# A minibinder along the strand of a Parvimonas protein

A leucine lies midway along an exposed strand of the target, a conserved domain protein from Parvimonas. In the starting model, a 76-residue minibinder hydrogen-bonds to its backbone and covers its side chain. All structures and binding outcomes here come from computation, and none has been measured.

Target sequence: MKDYLFIYKNEEKIEYGKVINSKLNSYFVKVFSDFEIGDIYRVRVVKKVDSLQCFFVELKNGKNGFLDFKDTIGEVKVGDVIFVEIYKINAGEKAPNVSMNFSVSSMFSVISYKNREDILISKN

Starting binder: QYYSFNSEFYESDEFFEAIKILFISIFIEDFEDDDDDDEIEIEREVVNGDIVLIFYAPQKYLTDKAIQKVVSLLAQ

Predicted starting complex, target first:
Amino acid sequence: MKDYLFIYKNEEKIEYGKVINSKLNSYFVKVFSDFEIGDIYRVRVVKKVDSLQCFFVELKNGKNGFLDFKDTIGEVKVGDVIFVEIYKINAGEKAPNVSMNFSVSSMFSVISYKNREDILISKN
Amino acid sequence: QYYSFNSEFYESDEFFEAIKILFISIFIEDFEDDDDDDEIEIEREVVNGDIVLIFYAPQKYLTDKAIQKVVSLLAQ
Repeated sequence: MKDYLFIYKNEEKIEYGKVINSKLNSYFVKVFSDFEIGDIYRVRVVKKVDSLQCFFVELKNGKNGFLDFKDTIGEVKVGDVIFVEIYKINAGEKAPNVSMNFSVSSMFSVISYKNREDILISKN
Repeated sequence: QYYSFNSEFYESDEFFEAIKILFISIFIEDFEDDDDDDEIEIEREVVNGDIVLIFYAPQKYLTDKAIQKVVSLLAQ
């Protein structure tokens, strides 16, 4: 009898949990309309605003994220696809603040994912 | 121009292999035992456009850290 993680995803939510020793060990629901600090998104840069010293990136559900120039790594331009981490949720309907400067663990995970994707793209 | 990130990519074999690699990479950071990587299996199903994934692995690999990273990428 194997232990496992199950994940169910539809357009509104992800439900996930662990089954350990044939018993439900944990169960969570993540509704996509919610942003949480530490979440990582693969996003497109949609606008550069020099007067605010920032980019806007498209997160999900028509919502944007605020990417300050200080939070970028390397050269970033409109149309780029990048990975960002949410580090601040703002009050009301203000865009969350996002950064390309992840924790070490998140950087390793993103680098590993991008390396796999880059290998597939370069062979085409 | 429509920005519809990756709905077909999320159903592709390439994405599931990338997710498997990501999950294993998080595990390598937390654990240094190479003998157990053969015990990780991923099953995938698409049911009426919904995605079901099952990651078979020993309990020590099913950490909240690894799960959070996988779930956050799937939640895009």

That leucine is the target's L5. Binder residues I51, L53, F55 and A57 pair backbone to backbone with the target's K9, I7, L5 and D3. The binder's last helix lays I67, V71 and L74 over the target's L5, I7, I14 and Y16. All mutations are in the binder, and each mutant is made from and compared with the best design so far.

## The paired strand and the last helix

With F55K+L74V, does the binder become less sticky toward the target?

Result: Yes, far less sticky, by prediction. The binder's F55 covers the target's L5 and I7, and L74 also rests on I7. The mutant has no reliable bound pose. Lysine brings charge to a greasy patch while valine shortens its neighbor's reach, and either could be responsible.

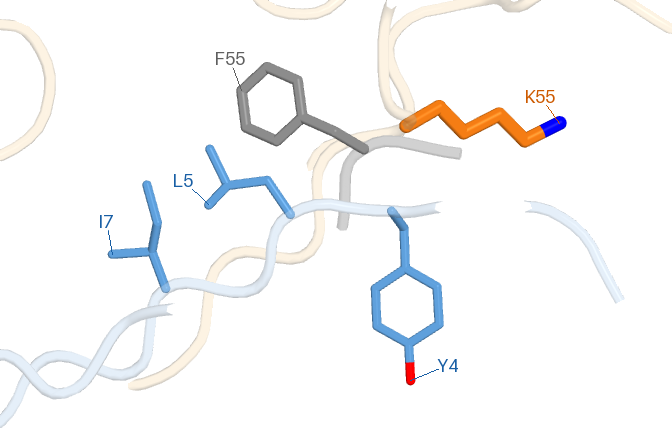
F55K beside the target's Y4, L5 and I7, with the old side chain gray, the new one orange and target residues blue. Here and below, any dashes link polar atoms that lie close in one sampled model; a bond that most other predictions lack is treated as absent in the text.

What is the expected effect of Y3E+A57Y+Q76L?

Result: It is expected to diminish binding greatly. The binder's Y3 grazes the target's R42, A57 ends the strand pairing, and Q76 hydrogen-bonds to the backbone of the target's I40 and R42. Tyrosine may crowd the strand's end, and leucine has no side-chain group for hydrogen bonding. Without a dependable model of the complex, both explanations are tentative.

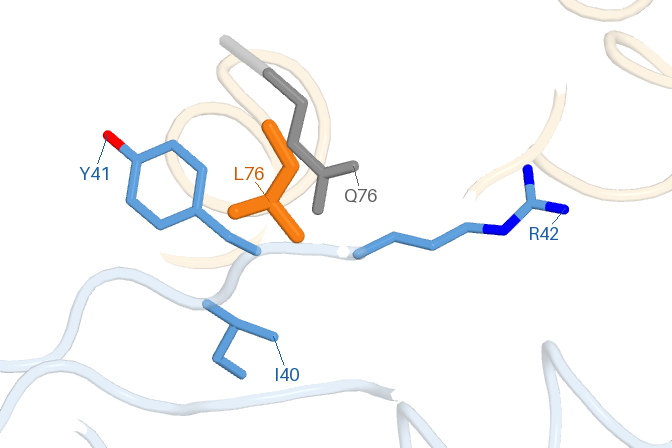
Q76L near the target's I40, Y41 and R42, with the mutant laid onto the earlier pose.

If it carried E41Y+L53V+Q76E, would the binder hold on more firmly?

Result: No, less firmly, according to the prediction. Tyrosine cannot reproduce the salt bridge from the binder's E41 to the target's K2, and glutamate lacks the hydrogen-bond donor of Q76. Valine can still pair through its backbone but offers less bulk than L53. The pose is uncertain, and the three effects cannot be separated.

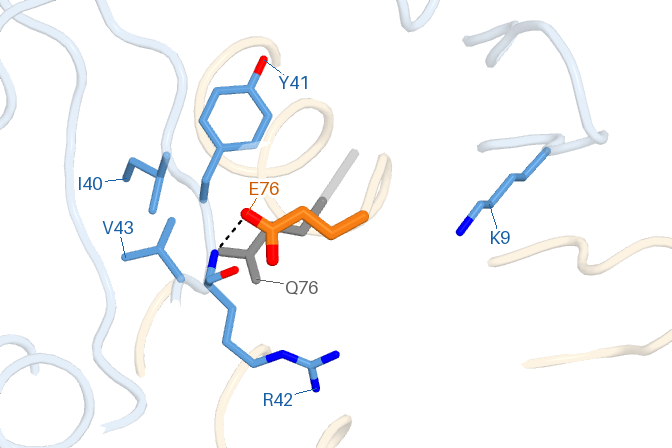
Q76E with the target's K9, I40, Y41, R42 and V43.

Is K65Q+L74I a weaker or stronger partner for the target?

Result: Weaker, the modelling suggests, and its placement is unclear. The binder's K65 only brushes the target's S105, whereas L74 lies against I7. Isoleucine and valine both branch close to the backbone, which suits a helix less well than leucine does. That could explain both losses involving position 74, though neither mutation is tested alone.

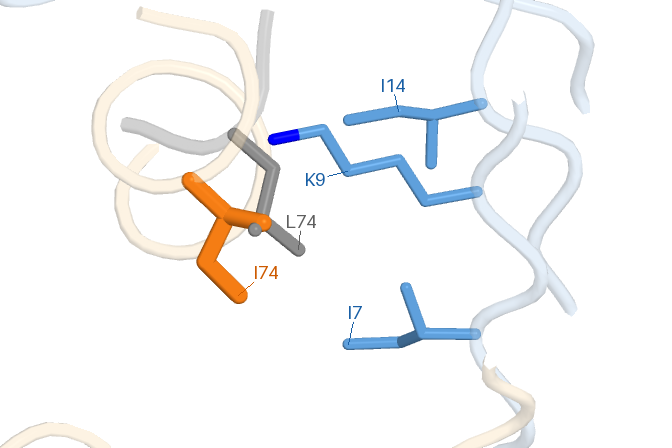
L74I with the target's I7, K9 and I14.

What is the verdict on N6P+I26V+I67L?

Result: Predicted to be detrimental, with no convincing bound arrangement. The binder's N6 has no lasting target contact, and I26 skims the target's F108 and S109. I67 nestles among the target's L5, Y16 and K18, where leucine's different shape may fit poorly. Proline could also distort the binder's loop.

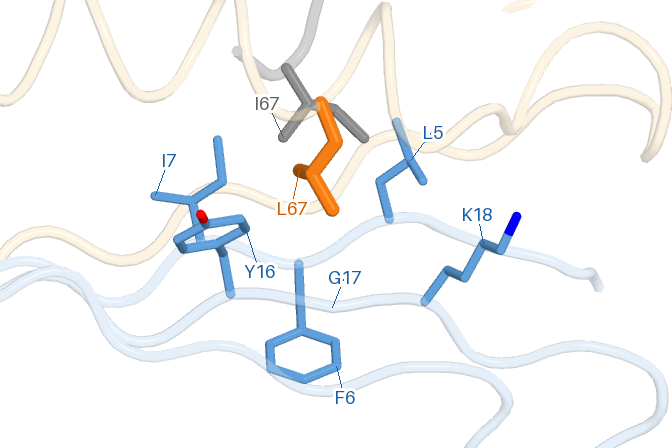
I67L among the target's L5, F6, I7, Y16, G17 and K18.

## The rim of the site

Would ordering E14K+E41R+A57L give a better binder?

Result: No, the prediction is for a roughly equivalent one. The binder's K14 loses a faint touch on the target's L120, R41 puts positive charge near K2, and L57 gives up the backbone bond to D3. As the pose shifts, the binder's I54 reaches the target's F6, D64 meets F28, and Q68 bonds to the backbone of I37. These gains may offset the losses, so the salt bridge to K2 appears dispensable in this setting.

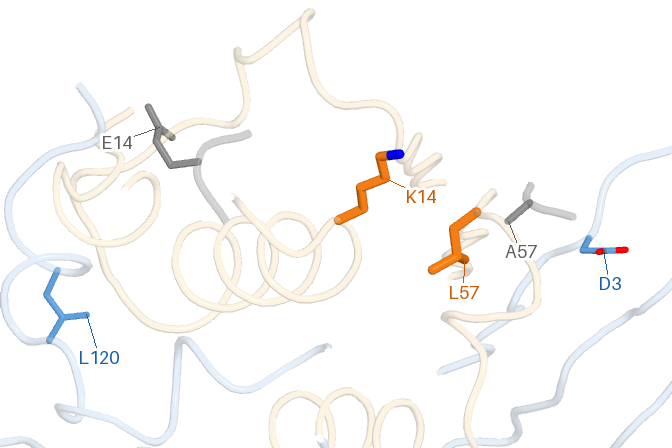
A57L and E14K with the target's D3 and L120.

Does Y3F+E14A+K65E make the binder less sticky?

Result: No, it is computed to be about equally sticky. The binder's F3 grazes the target's R42 as tyrosine did, A14 has no persistent contact, and E65 gains a hydrogen bond to the target's S105. An exposed hydrogen bond competes with water, which may explain the lack of a net gain.

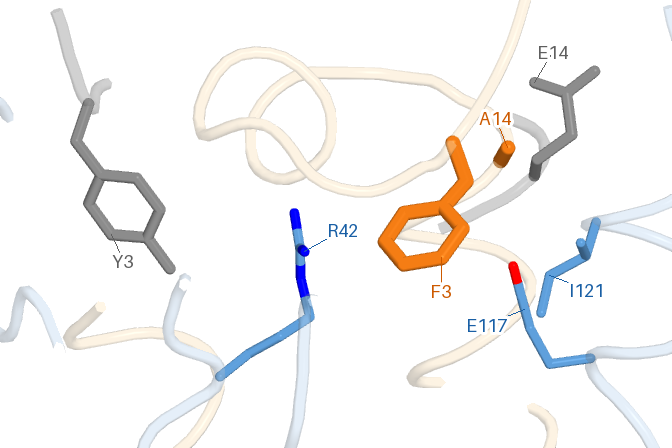
Y3F and E14A with the target's R42, E117 and I121, the old binder laid onto the new pose.

What should L53I+L62R do to binding?

Result: It is expected to diminish binding sharply. The binder's L53 pairs with the target's I7, while L62 rests on D3 and Y4 and makes a backbone hydrogen bond to K18. Arginine may be hard to bury so near that lysine. No trustworthy pose emerges, and isoleucine may share the blame, since the mutant carrying L53V also fares poorly.

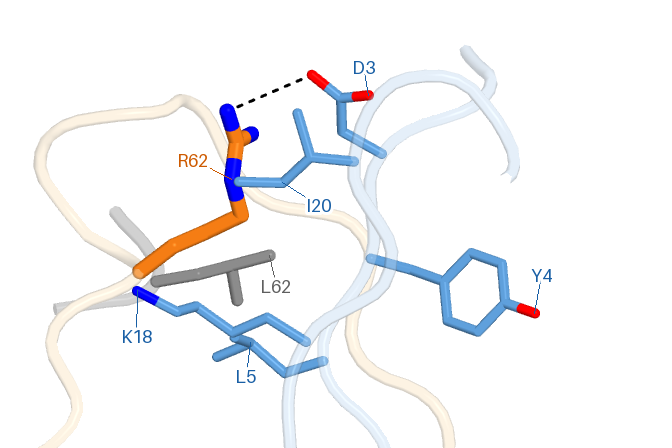
L62R with the target's D3, Y4, L5, K18 and I20.

Would N6S+I67V give the binder a firmer hold?

Result: No, the modelled hold is about as firm as before. The binder's S6 stays clear of the target. In a shifted pose, V67 keeps the target's L5 and Y16 but lets go of K18. Valine preserves isoleucine's branching, so shape may matter more than size here. Alternatively, proline may account for the earlier loss with N6P+I26V+I67L.

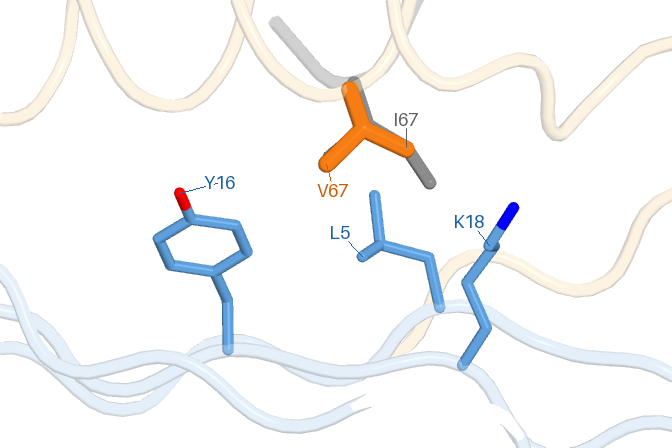
I67V against the target's L5, Y16 and K18.

Is Q59E+Q68N a weaker or stronger partner?

Result: Stronger, by prediction, and it becomes the best design so far. The binder's E59 still leans on the target's I20, now with a like charge nearby at D3, and N68 brushes Y16 as glutamine did. These local contacts do not explain the gain.

The pose also shifts, bringing the binder's F27 onto the target's L5, I54 onto F6 and L62 against K18. The binder's D64 loses its salt bridge to K18, and A75 leaves the target's K30. The added packing may outweigh those losses.

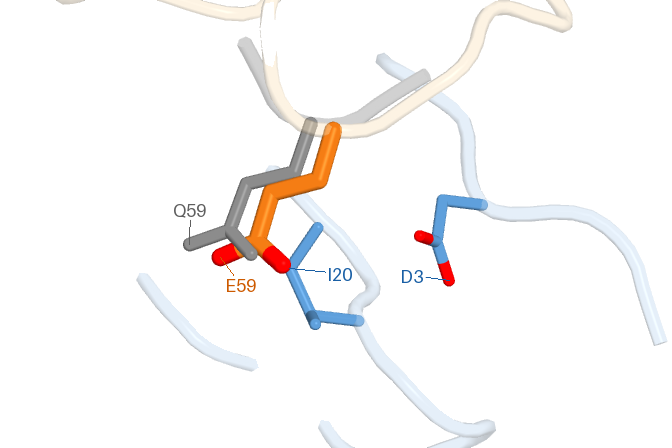
Q59E beside the target's D3 and I20.

What is the verdict on F27L+Y56D+A57G?

Result: Highly detrimental in the prediction, with no well-defined pose. The binder's F27 covers the target's L5, and Y56 lies against K2 and Y4. Both rings disappear, and glycine may loosen the end of the strand that pairs with the target's D3. Any of these could contribute.

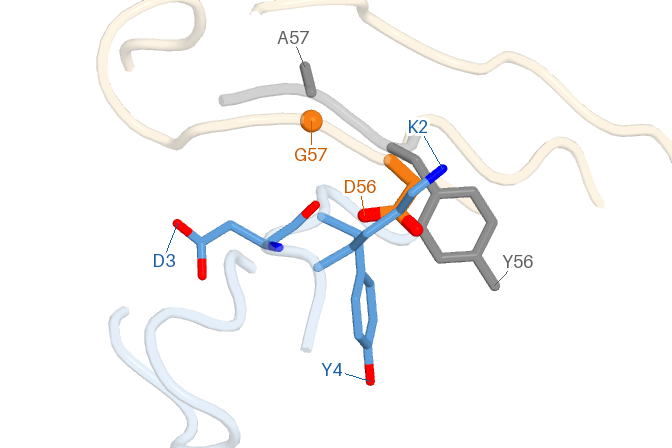
Y56D and A57G with the target's K2, D3 and Y4, the mutant laid onto the earlier pose.

## The strand's aromatic face and the outlying positions

Would D50E+I54D be a better binder to order?

Result: No, it is predicted to be much worse. The binder's E50 keeps the hydrogen bond and packing with the target's Y8 but loses N10. Where I54 sat against the target's Y4 and F6, aspartate makes only glancing contact. The pose moves and the binder's V52 reaches Y8, yet replacing a hydrophobic side chain with a charge beside aromatic rings probably costs far more.

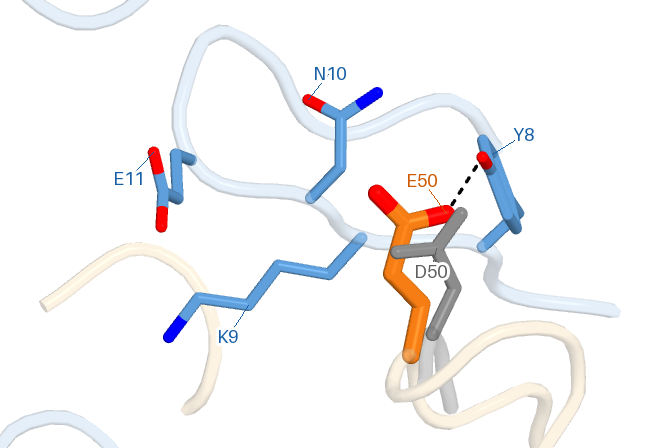
D50E with the target's Y8, K9, N10 and E11, the old binder laid onto the new pose.

With E41D+D50N, does the binder become less sticky?

Result: Yes, the computation makes it less sticky. The binder's shorter D41 no longer reaches the target's K2, and N50 retains Y8 but not N10. The binder's V52 gains packing on Y8, while F27 comes off the target's L5. Since the mutant carrying E41R does without the salt bridge, lost packing may be part of the cause.

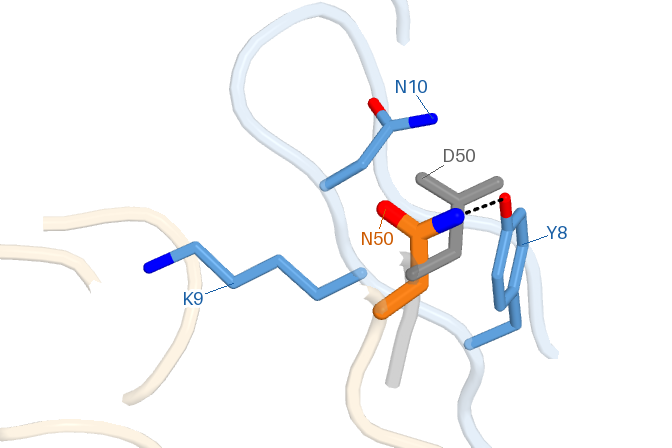
D50N with the target's Y8, K9 and N10, the old binder laid onto the new pose.

What effect is expected from D50N+V52L+F55V?

Result: It is expected to enhance binding, and these mutations join Q59E+Q68N in the best design so far. The binder's N50 preserves the contacts with the target's Y8 and N10, and the longer L52 packs against Y8. V55 keeps its backbone bond and packing with the target's L5 but releases I7. The pose adjusts, and the binder's L62 leaves the target's D3.

Valine favors strands and, unlike the lysine tried at 55, keeps this patch nonpolar. That and leucine's extra reach are plausible reasons for the gain. D50N appears in both a losing and a winning mutant, so its own effect is unresolved.

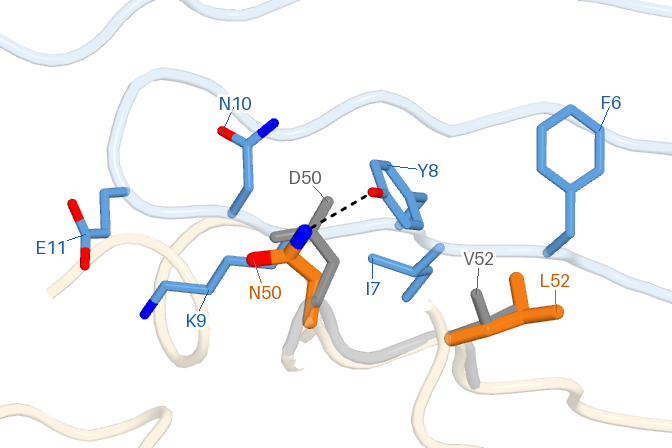
D50N and V52L along the target's F6, I7, Y8, K9, N10 and E11, the old binder laid onto the new pose.

Would the binder hold on more firmly with Y10I+F15N+G49K?

Result: Yes, it is predicted to hold more firmly, and this becomes the best design so far. Binder positions 10 and 15 make no sustained target contact before or after, but K49 forms a salt bridge with the target's E11. In the shifted pose, the binder's A75 regains the target's K30, while N50 loses N10 and L52 loses Y8. The new charge pair is the most direct explanation, though the other mutations could act through the binder's fold.

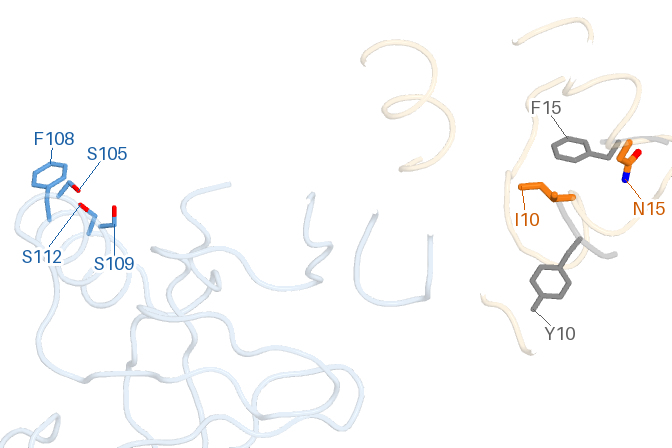
F15N and Y10I with the target's S105, F108, S109 and S112.

Is S7P+A18K+V70I a weaker or stronger partner?

Result: Much weaker, the prediction indicates. The binder's P7 now meets the target's E117, K18 has no stable contact, and I70 only skims the target's L5 and I7, much as valine skimmed I7. The pose changes, and the binder's first residues settle along the target's I121, S122 and K123. Meanwhile the binder's F27 leaves the target's L5, and L62 stops packing on the target's K18. Proline may disturb the first helix, trading central packing for less useful peripheral contacts.

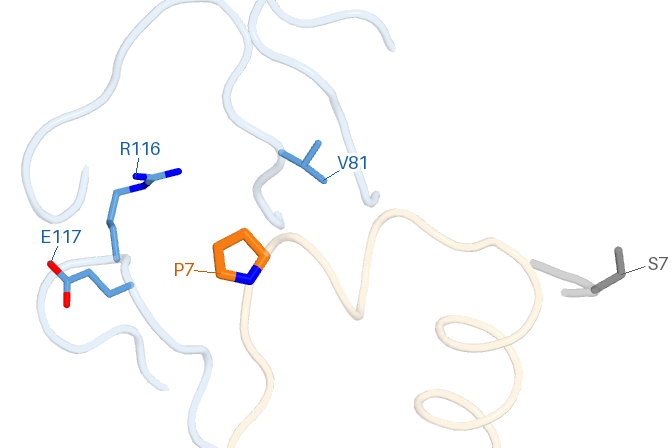
S7P with the target's V81, R116 and E117, the old binder laid onto the new pose.

## The whole interface

The best design overall carries Y10I+F15N+G49K+D50N+V52L+F55V+Q59E+Q68N. It is predicted to bind far better than the starting binder, with a confidently modelled interface.

Final binder: QYYSFNSEFIESDENFEAIKILFISIFIEDFEDDDDDDEIEIEREVVNKNILLIVYAPEKYLTDKAINKVVSLLAQ

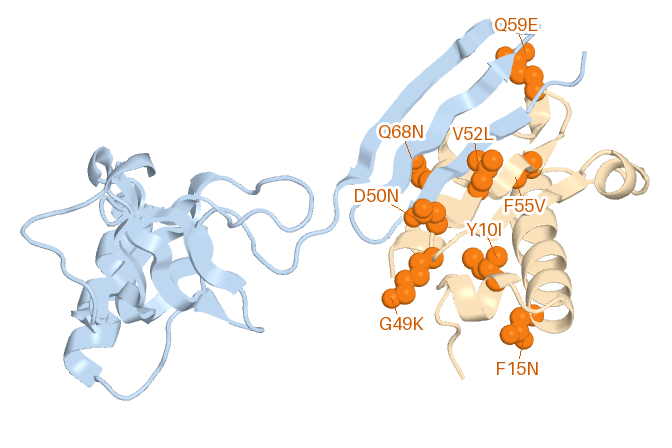
The final complex, with the target pale blue, the binder pale orange and side chains that differ from the start as orange spheres.

The predictions favor a binder strand whose positions 51, 53, 55 and 57 pair with the target's K9, I7, L5 and D3, with nonpolar side chains on both faces. On one face, the binder's V55, F27, L62 and I67 surround the target's L5, with L74 on I7 and V71 on I14 and Y16. Valine also appears tolerated at 67. On the other face, the binder's I54 and Y56 cover the target's Y4, F6 and K2.

At the ends of the strand, the favored design pairs the binder's K49 with the target's E11 and E41 with K2, and places N50 against Y8. Exposed binder positions such as 14 and 65 seem more forgiving.

The predictions argue against charge at binder positions 54, 55, 56 and 62, valine or isoleucine in place of L53 or L74, and proline at 6 or 7. Every mutant combines several mutations, so each of these preferences remains an inference.